# Reshaping a minibinder against elongation factor Ts

The target is elongation factor Ts from Chloroflexota, or possibly one domain of it. In bacteria, this protein helps elongation factor Tu exchange GDP for GTP.

The modelled site combines nonpolar patches on the target's helices with nearby strands and an extended loop, edged by charged residues. The 89-residue binder meets it with two helices and their connecting loop.

Target sequence: MAEITAKQIKELRDSTGAGIMDAKKALEESEGNVDKAVELLTAKGLASVEKRSGRATENGIVESYIHTGGRIGSIVQLSCETDFVARTDDFTKCAKEIAMQVAAMNPKAISKDDDNDLSDDEILESQAYIRDASKTVGEVVKELSAKVGENIVIMKIHRFEIGS

Starting binder: DNEFIDTVEKGLKPLKRVYQVLGDDVDGDEGFYESLDDLISSIKDEPQLKETANEMKITLKKLVNAPNAKEKIKYINELLELVEKAKSQ

A model of the two together, with the target as the first chain:
């Protein structure tokens, strides 16, 4: 019986964008075979294949979060390819959750490619997702993209705080 | 093993920030706690981390049952101390 190593899990996550627990389960079901695990994750819609990441995203939703008391708030543009996806509950819920994440976490950048000096806590897509510790915000977006078959991008964020 | 410890740490820091910034008005954290529990269970796969992972489980239970953000932050800090202990093992 092949034991699943942390290194194998990390490599699978890096190549697929899958969350750590999904990657672990895929490797266990594939008996440690990384190629089979990639196929399994892709078939389940838990892996982002890079085929989508260059597609134009002309649709989406703007969502906001205003915290109780009205002293902290945020606005997020989550973009996708079609109006159909933009209207789904999965997409709109994701946008709402990302807005709350932004309000709470005050990220300085959306992605790592935007700034080389920032820590993972300051990069929105590198932050642990507030609803599931086993996934980053970036992994959640990639998972949604795989589920709906469209490129999805966090296009813009704005955060407001009284006194800043 | 280190991947699971790192993932727990990366989850605890934003959770702490959420309670610091948003206070007691945070809903829907049950899935987050369940995911932390699963991650800690995966840490136990390494025998030398088993005792520390069990301490993390006990502290996570206290965090889940804590009555307000101030108490939740207290137990998050205790979990972060256990994460540092695990990293040194």
């Amino acid at each position: 019986m092949a034991e699943i190593t942390a290194k194998q899990i990390k490599e699978l996550r890096d190549s697929t964008g899958a969350g750590i627990m999904d990657a672990k389960k895929a490797l266990e079901e594939s008996e440690g075979n990384v190629d089979k695990a990639v196929e399994l994750l892709t078939a389940k819609g838990l892996a982002s294949v890079e085929k989508r990441s260059g597609r134009a995203t002309e649709n989406g939703i703007v969502e906001s979060y205003i915290h109780t008391g009205g002293r902290i708030g945020s606005i997020v543009q989550l973009s996708c390819e079609t109006d159909f996806v933009a209207r789904t509950d999965d997409f709109t819920k994701c946008a709402k959750e990302i807005a709350m994440q932004v309000a709470a976490m005050n990220p300085k950048a959306i992605s790592k490619d935007d700034d080389n000096d920032l820590s993972d806590d300051e990069i929105l897509e590198s932050q642990a997702y507030i609803r599931d510790a086993s996934k980053t915000v970036g992994e959640v977006v990639k998972e949604l993209s795989a589920k709906v078959g469209e490129n999805i991008v966090i296009m813009k964020i704005h955060r407001f705080e009284i006194g800043s | 093993d280190n991947e699971f410890i790192d993932t727990v740490e990366k989850g605890l820091k934003p959770l702490k920030r959420v309670y610091q910034v948003l206070g007691d008005d945070v809903d829907g954290d049950e899935g987050f706690y369940e995911s932390l529990d699963d991650l800690i269970s995966s840490i136990k796969d390494e025998p030398q981390l088993k005792e520390t992972a069990n301490e993390m489980k006990i502290t996570l239970k206290k965090l889940v049952n804590a009555p307000n953000a101030k108490e939740k932050i207290k137990y998050i800090n205790e979990l972060l101390e256990l994460v540092e202990k695990a990293k040194s093992q």

All structures and outcomes here come from comparing computer predictions of the complex, not from measurements. Each round edits the baseline, meaning the best design so far.

## Polar contacts along the binder's helices

Problem: Binder Ser35, in helix 2, rests against target Asp132 and Ala133 and hydrogen-bonds to the Ala133 backbone. What does Ser35Met do?

Solution: Predicted affinity is far lower, and the edit is dropped. The binder cannot be placed reliably, perhaps because methionine is bulky and lacks the hydroxyl for that bond.

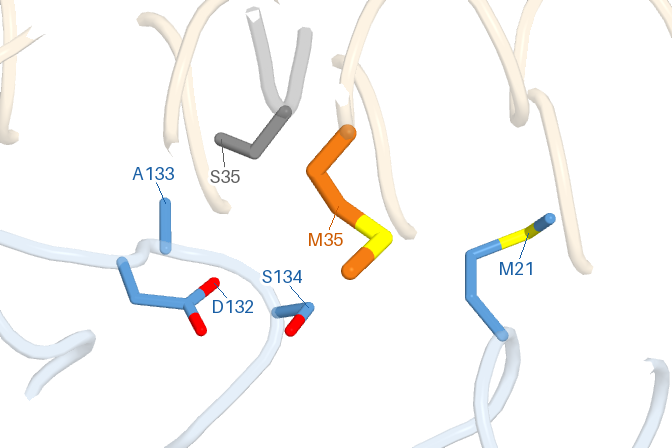
Ser35Met beside target Met21, Asp132, Ala133 and Ser134, with the old side chain gray, the new one orange and target residues blue. The close-ups each come from a single predicted structure, whose polar contacts are dashed; the text follows the consensus of the predictions, so the two can differ.

Problem: Binder Glu3, in helix 1, touches target Lys10 and Ile20 and forms a salt bridge with Arg13. How does Glu3Lys fare?

Solution: The baseline stays, since predicted affinity is much lower. No dependable binding arrangement emerges, and repulsion from target Lys10 and Arg13 is a likely cause.

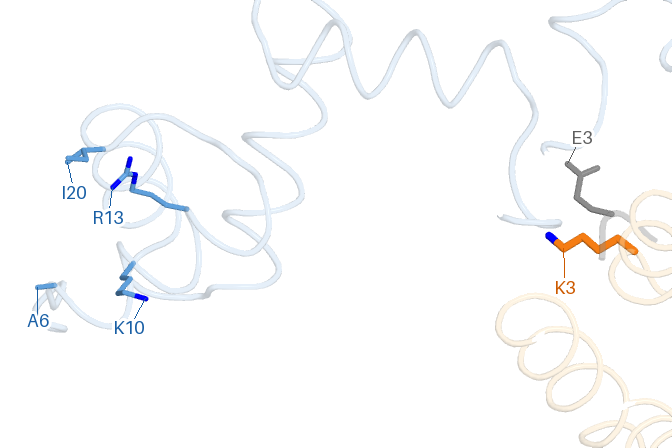
Glu3Lys with target Ala6, Lys10, Arg13 and Ile20.

Problem: Binder Leu22, in helix 1, contacts target His67, Met100 and Ala104, and its backbone hydrogen-bonds to His67. What follows from Leu22His?

Solution: Far lower predicted affinity rules it out. The modelled complex is uncertain, but histidine may be too polar for this largely nonpolar patch.

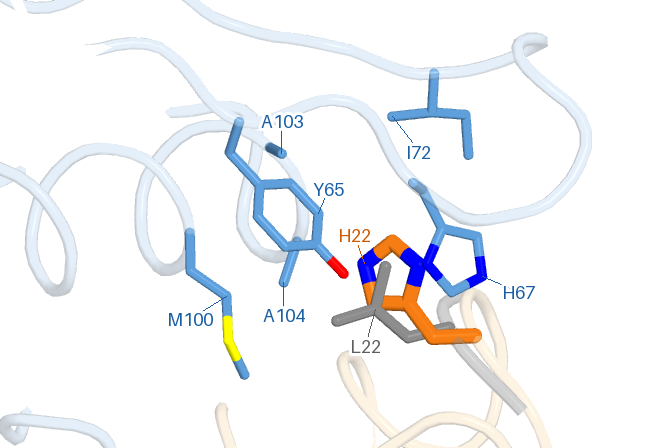
Leu22His, overlaid on the baseline's pose, with target Tyr65, His67, Ile72, Met100, Ala103 and Ala104.

Problem: Binder Glu3 pairs with target Arg13, while binder Arg17, further along helix 1, lies against target Met105. What if Glu3Arg and Arg17Glu are combined?

Solution: Predicted affinity is far lower, so neither is kept. There is no reliable structure to inspect. A positive charge at position 3 is again suspect, though Arg17Glu could contribute.

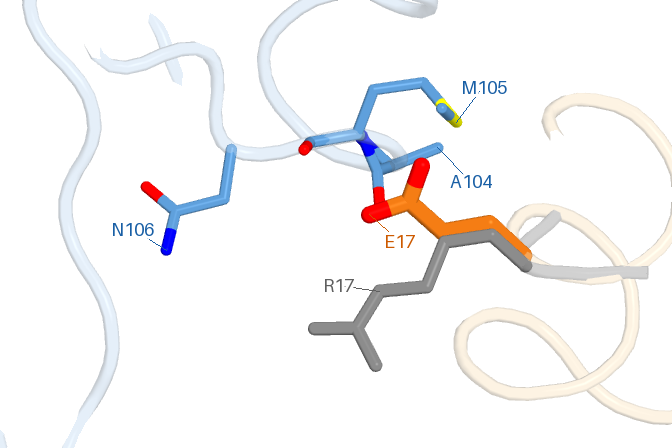
Arg17Glu, overlaid on the baseline's pose, with target Ala104, Met105 and Asn106.

Problem: Binder Glu3 meets target Lys10, Arg13 and Ile20, and binder Leu22 meets target His67, Met100 and Ala104. What do Glu3Ile and Leu22Phe do together?

Solution: Predicted affinity is higher, and both enter the baseline. Ile3 gives up the salt bridge and touches target Ala6, Lys10 and Ile20. Phe22 covers target Tyr65, His67, Ala103 and Ala104, without the backbone hydrogen bond. Broader nonpolar contact probably outweighs the lost bonds, but this round cannot divide the credit.

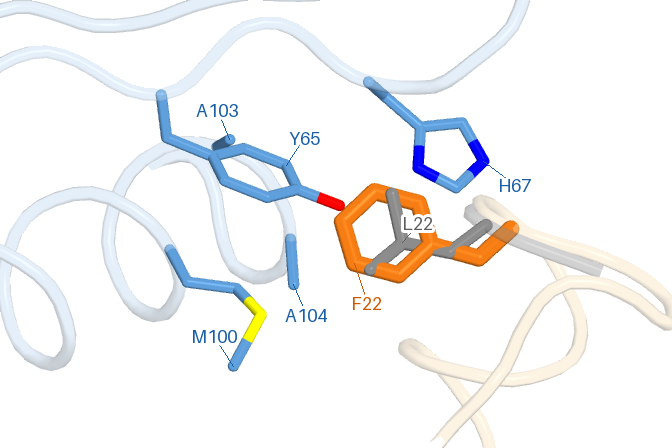
Leu22Phe with target Tyr65, His67, Met100, Ala103 and Ala104.

## Along the target's extended loop

Problem: Binder Gly11, in helix 1, grazes target Ala128 and Ala133, and binder Leu36, in helix 2, sits against Ala133. What comes of Gly11Ala with Leu36Glu?

Solution: The pair is discarded, with much lower predicted affinity and no trustworthy placement. Glutamate may bury a charge, or alanine may crowd the target's loop.

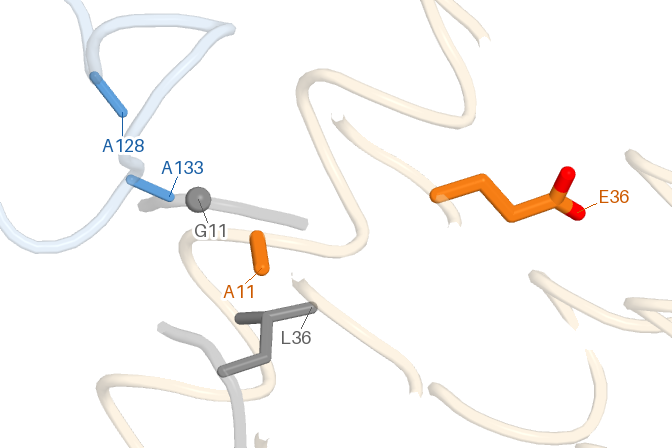
Gly11Ala and Leu36Glu with target Ala128 and Ala133.

Problem: Binder Arg17 leans on target Met105, and binder Ser35 hydrogen-bonds to target Ala133. How do Arg17Lys and Ser35Gly compare with the baseline?

Solution: They give far lower predicted affinity and are set aside. Lys17 only brushes Met105, Gly35 hardly reaches the loop, and binder Thr7 leaves target Ile20, although some contacts form elsewhere. Both replacements of Ser35 remove its hydroxyl, which suggests that bond matters, but Arg17Lys may share the blame.

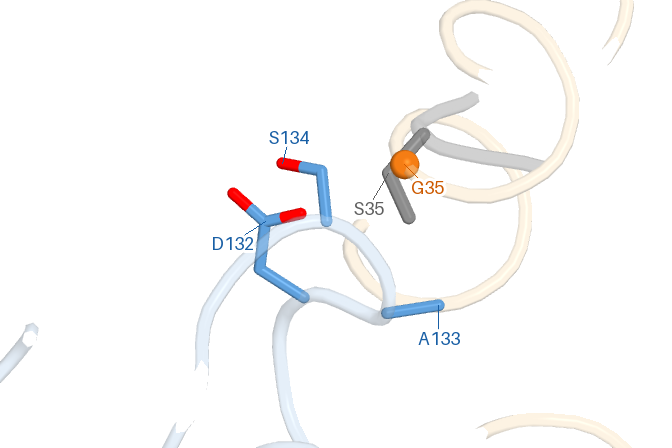
Ser35Gly with target Asp132, Ala133 and Ser134.

Problem: Asp29, in the binder's connecting loop, makes only glancing contact with target Arg131. What is the effect of Asp29Met?

Solution: Predicted affinity is far higher, and Met29 joins the baseline. It merely skims target Ile130 and Arg131, so its own contacts do not explain the gain. Elsewhere, binder Phe22 recovers the backbone bond to target His67, binder Ile3 trades target Lys10 for Ile9, and binder Ser42 settles against target Lys24. The edit may change how the binder seats itself.

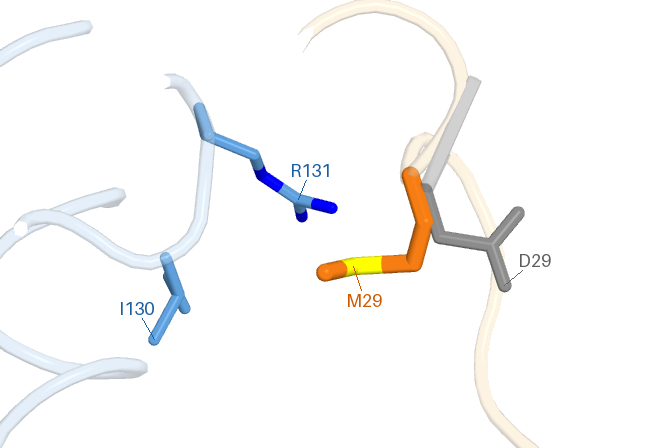
Asp29Met with target Ile130 and Arg131.

## The patch around target His67

Problem: Binder Phe22 now contacts target Tyr65, His67, Met100, Ala103 and Ala104. What happens with Phe22Leu?

Solution: Predicted affinity is lower, so phenylalanine stays. Leucine keeps the backbone bond but touches only His67 and Ala104, while binder Asp25 gains contact with target Thr68. This single edit isolates a benefit of Phe22, probably its wider reach.

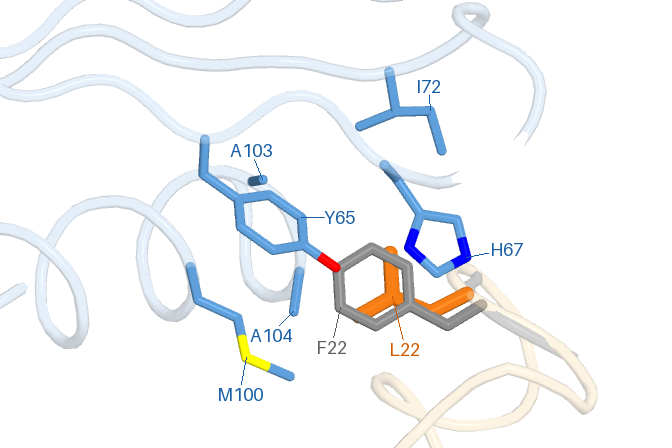
Phe22Leu with target Tyr65, His67, Ile72, Met100, Ala103 and Ala104.

Problem: With binder Phe22 spanning that same patch, how does Phe22Lys fare?

Solution: Lysine brings much lower predicted affinity and is not kept. The binder's position becomes uncertain, plausibly because burying a charge among these side chains is costly.

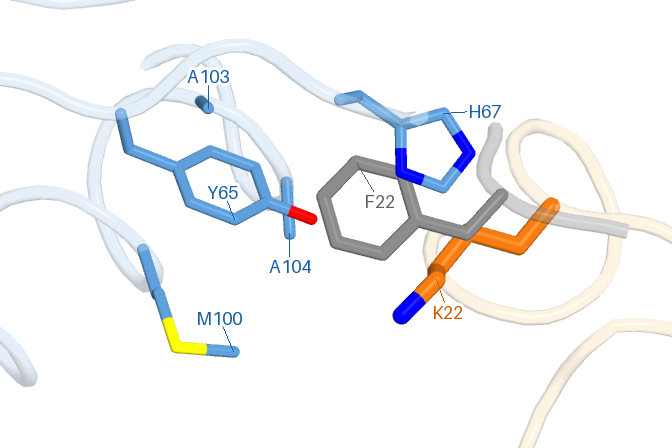
Phe22Lys with target Tyr65, His67, Met100, Ala103 and Ala104.

## Helix 2 beside target Arg131

Problem: Binder Phe32 lies along target Tyr129 through Ala133 and shares a backbone-to-backbone hydrogen bond with Arg131. What does Phe32Met change?

Solution: Higher predicted affinity makes this the new baseline. Met32 keeps the bond and touches target Ile130, Arg131 and Ala133. Binder Lys13 gains a salt bridge to target Asp121 and binder Pro14 reaches target Ala128, while binder Ser42 loses its packing against target Lys24. A slimmer, flexible side chain may let helix 1 settle closer.

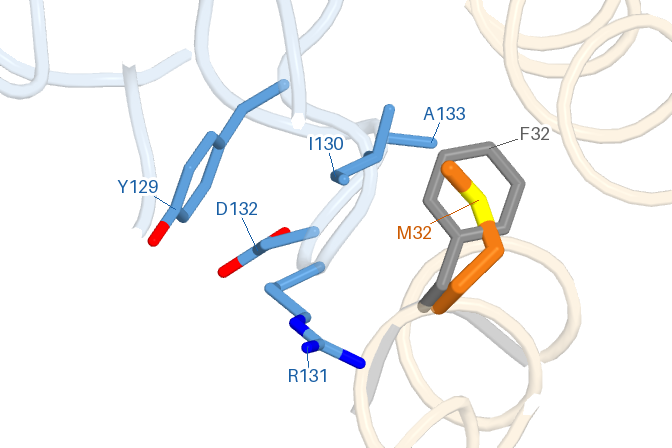
Phe32Met with target Tyr129 through Ala133.

Problem: Binder Met32 contacts target Ile130, Arg131 and Ala133, and binder Leu39, on the same helix, contacts target Met21 and Ala133. What about Met32Tyr with Leu39Ile?

Solution: Predicted affinity ends up far lower, and the baseline holds. Tyr32 adds target Asp132 but loses the backbone bond, while Ile39 adds target Ser134. The recent contacts of binder Lys13 and Pro14 vanish. Since phenylalanine allows the backbone bond, tyrosine's hydroxyl may be the obstacle, though this round alone cannot separate the edits.

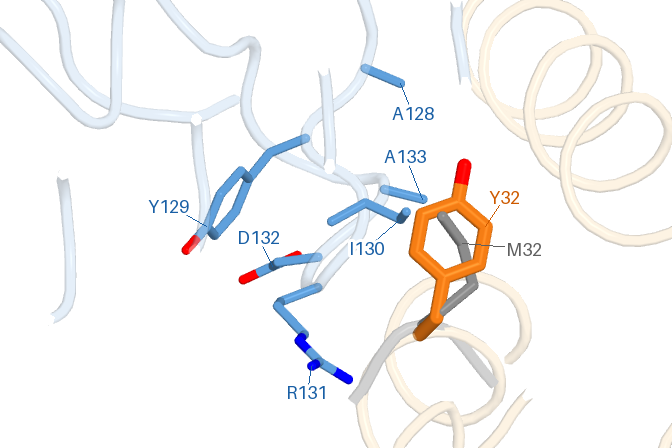
Met32Tyr with target Ala128 through Ala133.

## Around target Ile20 and Met21

Problem: Binder Thr7, in helix 1, touches target Ile20, and Asp25, in the binder's loop, skirts target His67 and Thr68. What results from Thr7Phe and Asp25Ser?

Solution: Neither is kept, as predicted affinity is lower. Phe7 reaches target Arg13, Ile20 and Ser134, and Ser25 just grazes His67. Binder Asp38 gains target Met21, but binder Ile3 loses target Ile9. The ring may disturb its neighbours, or the lost aspartate may matter.

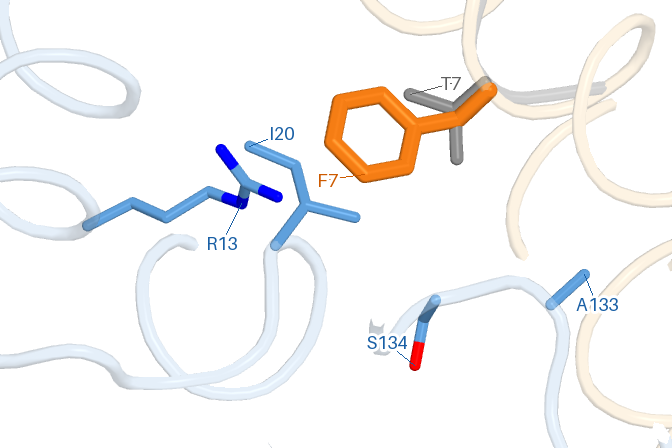
Thr7Phe with target Arg13, Ile20, Ala133 and Ser134.

Problem: In helix 1, binder Phe4 rests on target Ile20, Met21 and Lys24, and binder Lys13 pairs with target Asp121. What do Phe4Trp and Lys13Tyr do?

Solution: Predicted affinity is about the same, leaving the baseline in place. Trp4 adds target Ile9, while Tyr13 replaces the salt bridge with packing against target Met105 and Asp121. The edits may each be neutral, or they may cancel.

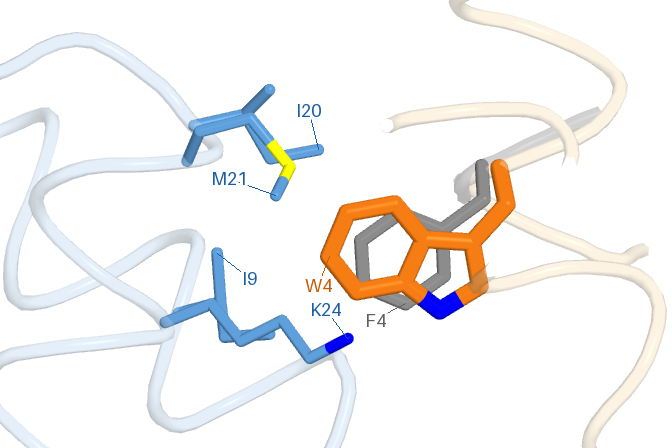
Phe4Trp with target Ile9, Ile20, Met21 and Lys24.

Problem: Binder Leu39 sits against target Met21 and Ala133. What does Leu39Ile do alone?

Solution: The baseline stands, with predicted affinity essentially unchanged. Ile39 keeps both contacts and adds target Ser134, so either nonpolar shape seems to fit. This points to Met32Tyr as the main cause of their earlier joint loss.

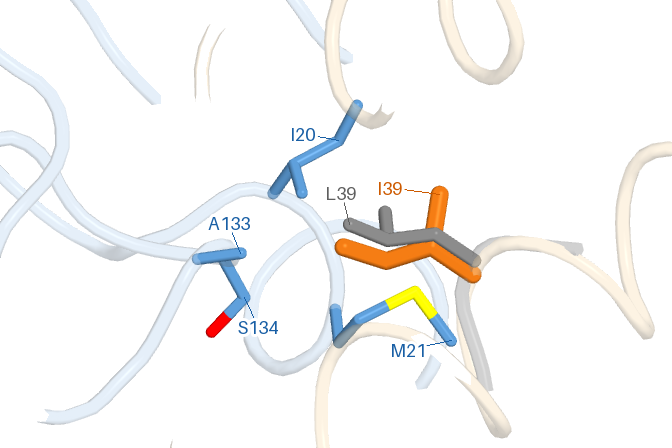
Leu39Ile with target Ile20, Met21, Ala133 and Ser134.

## The whole interface

The best design carries Glu3Ile, Leu22Phe, Asp29Met and Phe32Met. Its interface is modelled with confidence, and its predicted affinity is far higher than that of the starting binder.

Final binder: DNIFIDTVEKGLKPLKRVYQVFGDDVDGMEGMYESLDDLISSIKDEPQLKETANEMKITLKKLVNAPNAKEKIKYINELLELVEKAKSQ

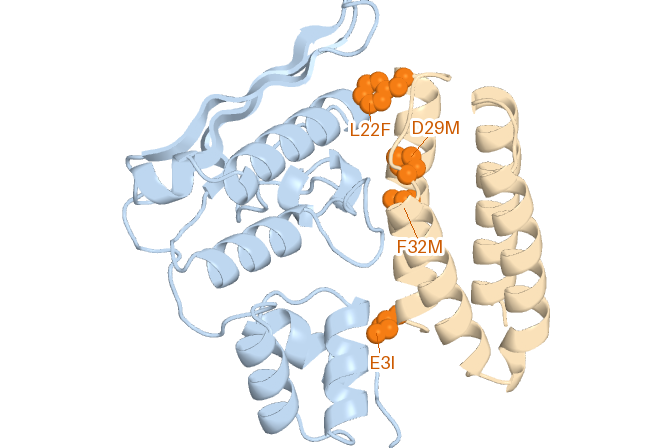
The final complex, with the target pale blue, the binder pale orange and side chains that differ from the start as orange spheres.

On the binder's helix 1, the predictions favor nonpolar anchors at both ends. Ile3 and an aromatic residue at position 4 cover the area around target Ile20, although neither is tested alone. At position 22, phenylalanine suits the patch around target His67 better than leucine does.

Along the target's extended loop, they favor methionine at binder position 32 with its backbone bond intact, a small hydrogen-bonding serine at 35, and leucine or isoleucine at 39. Methionine is strongly preferred to aspartate at 29, for reasons the contacts leave open.

They argue against a positive charge at binder position 3, histidine or lysine at 22, methionine at 35 and probably tyrosine at 32. Glycine at 35 and glutamate at 36 also warrant caution, though that evidence comes only from paired edits.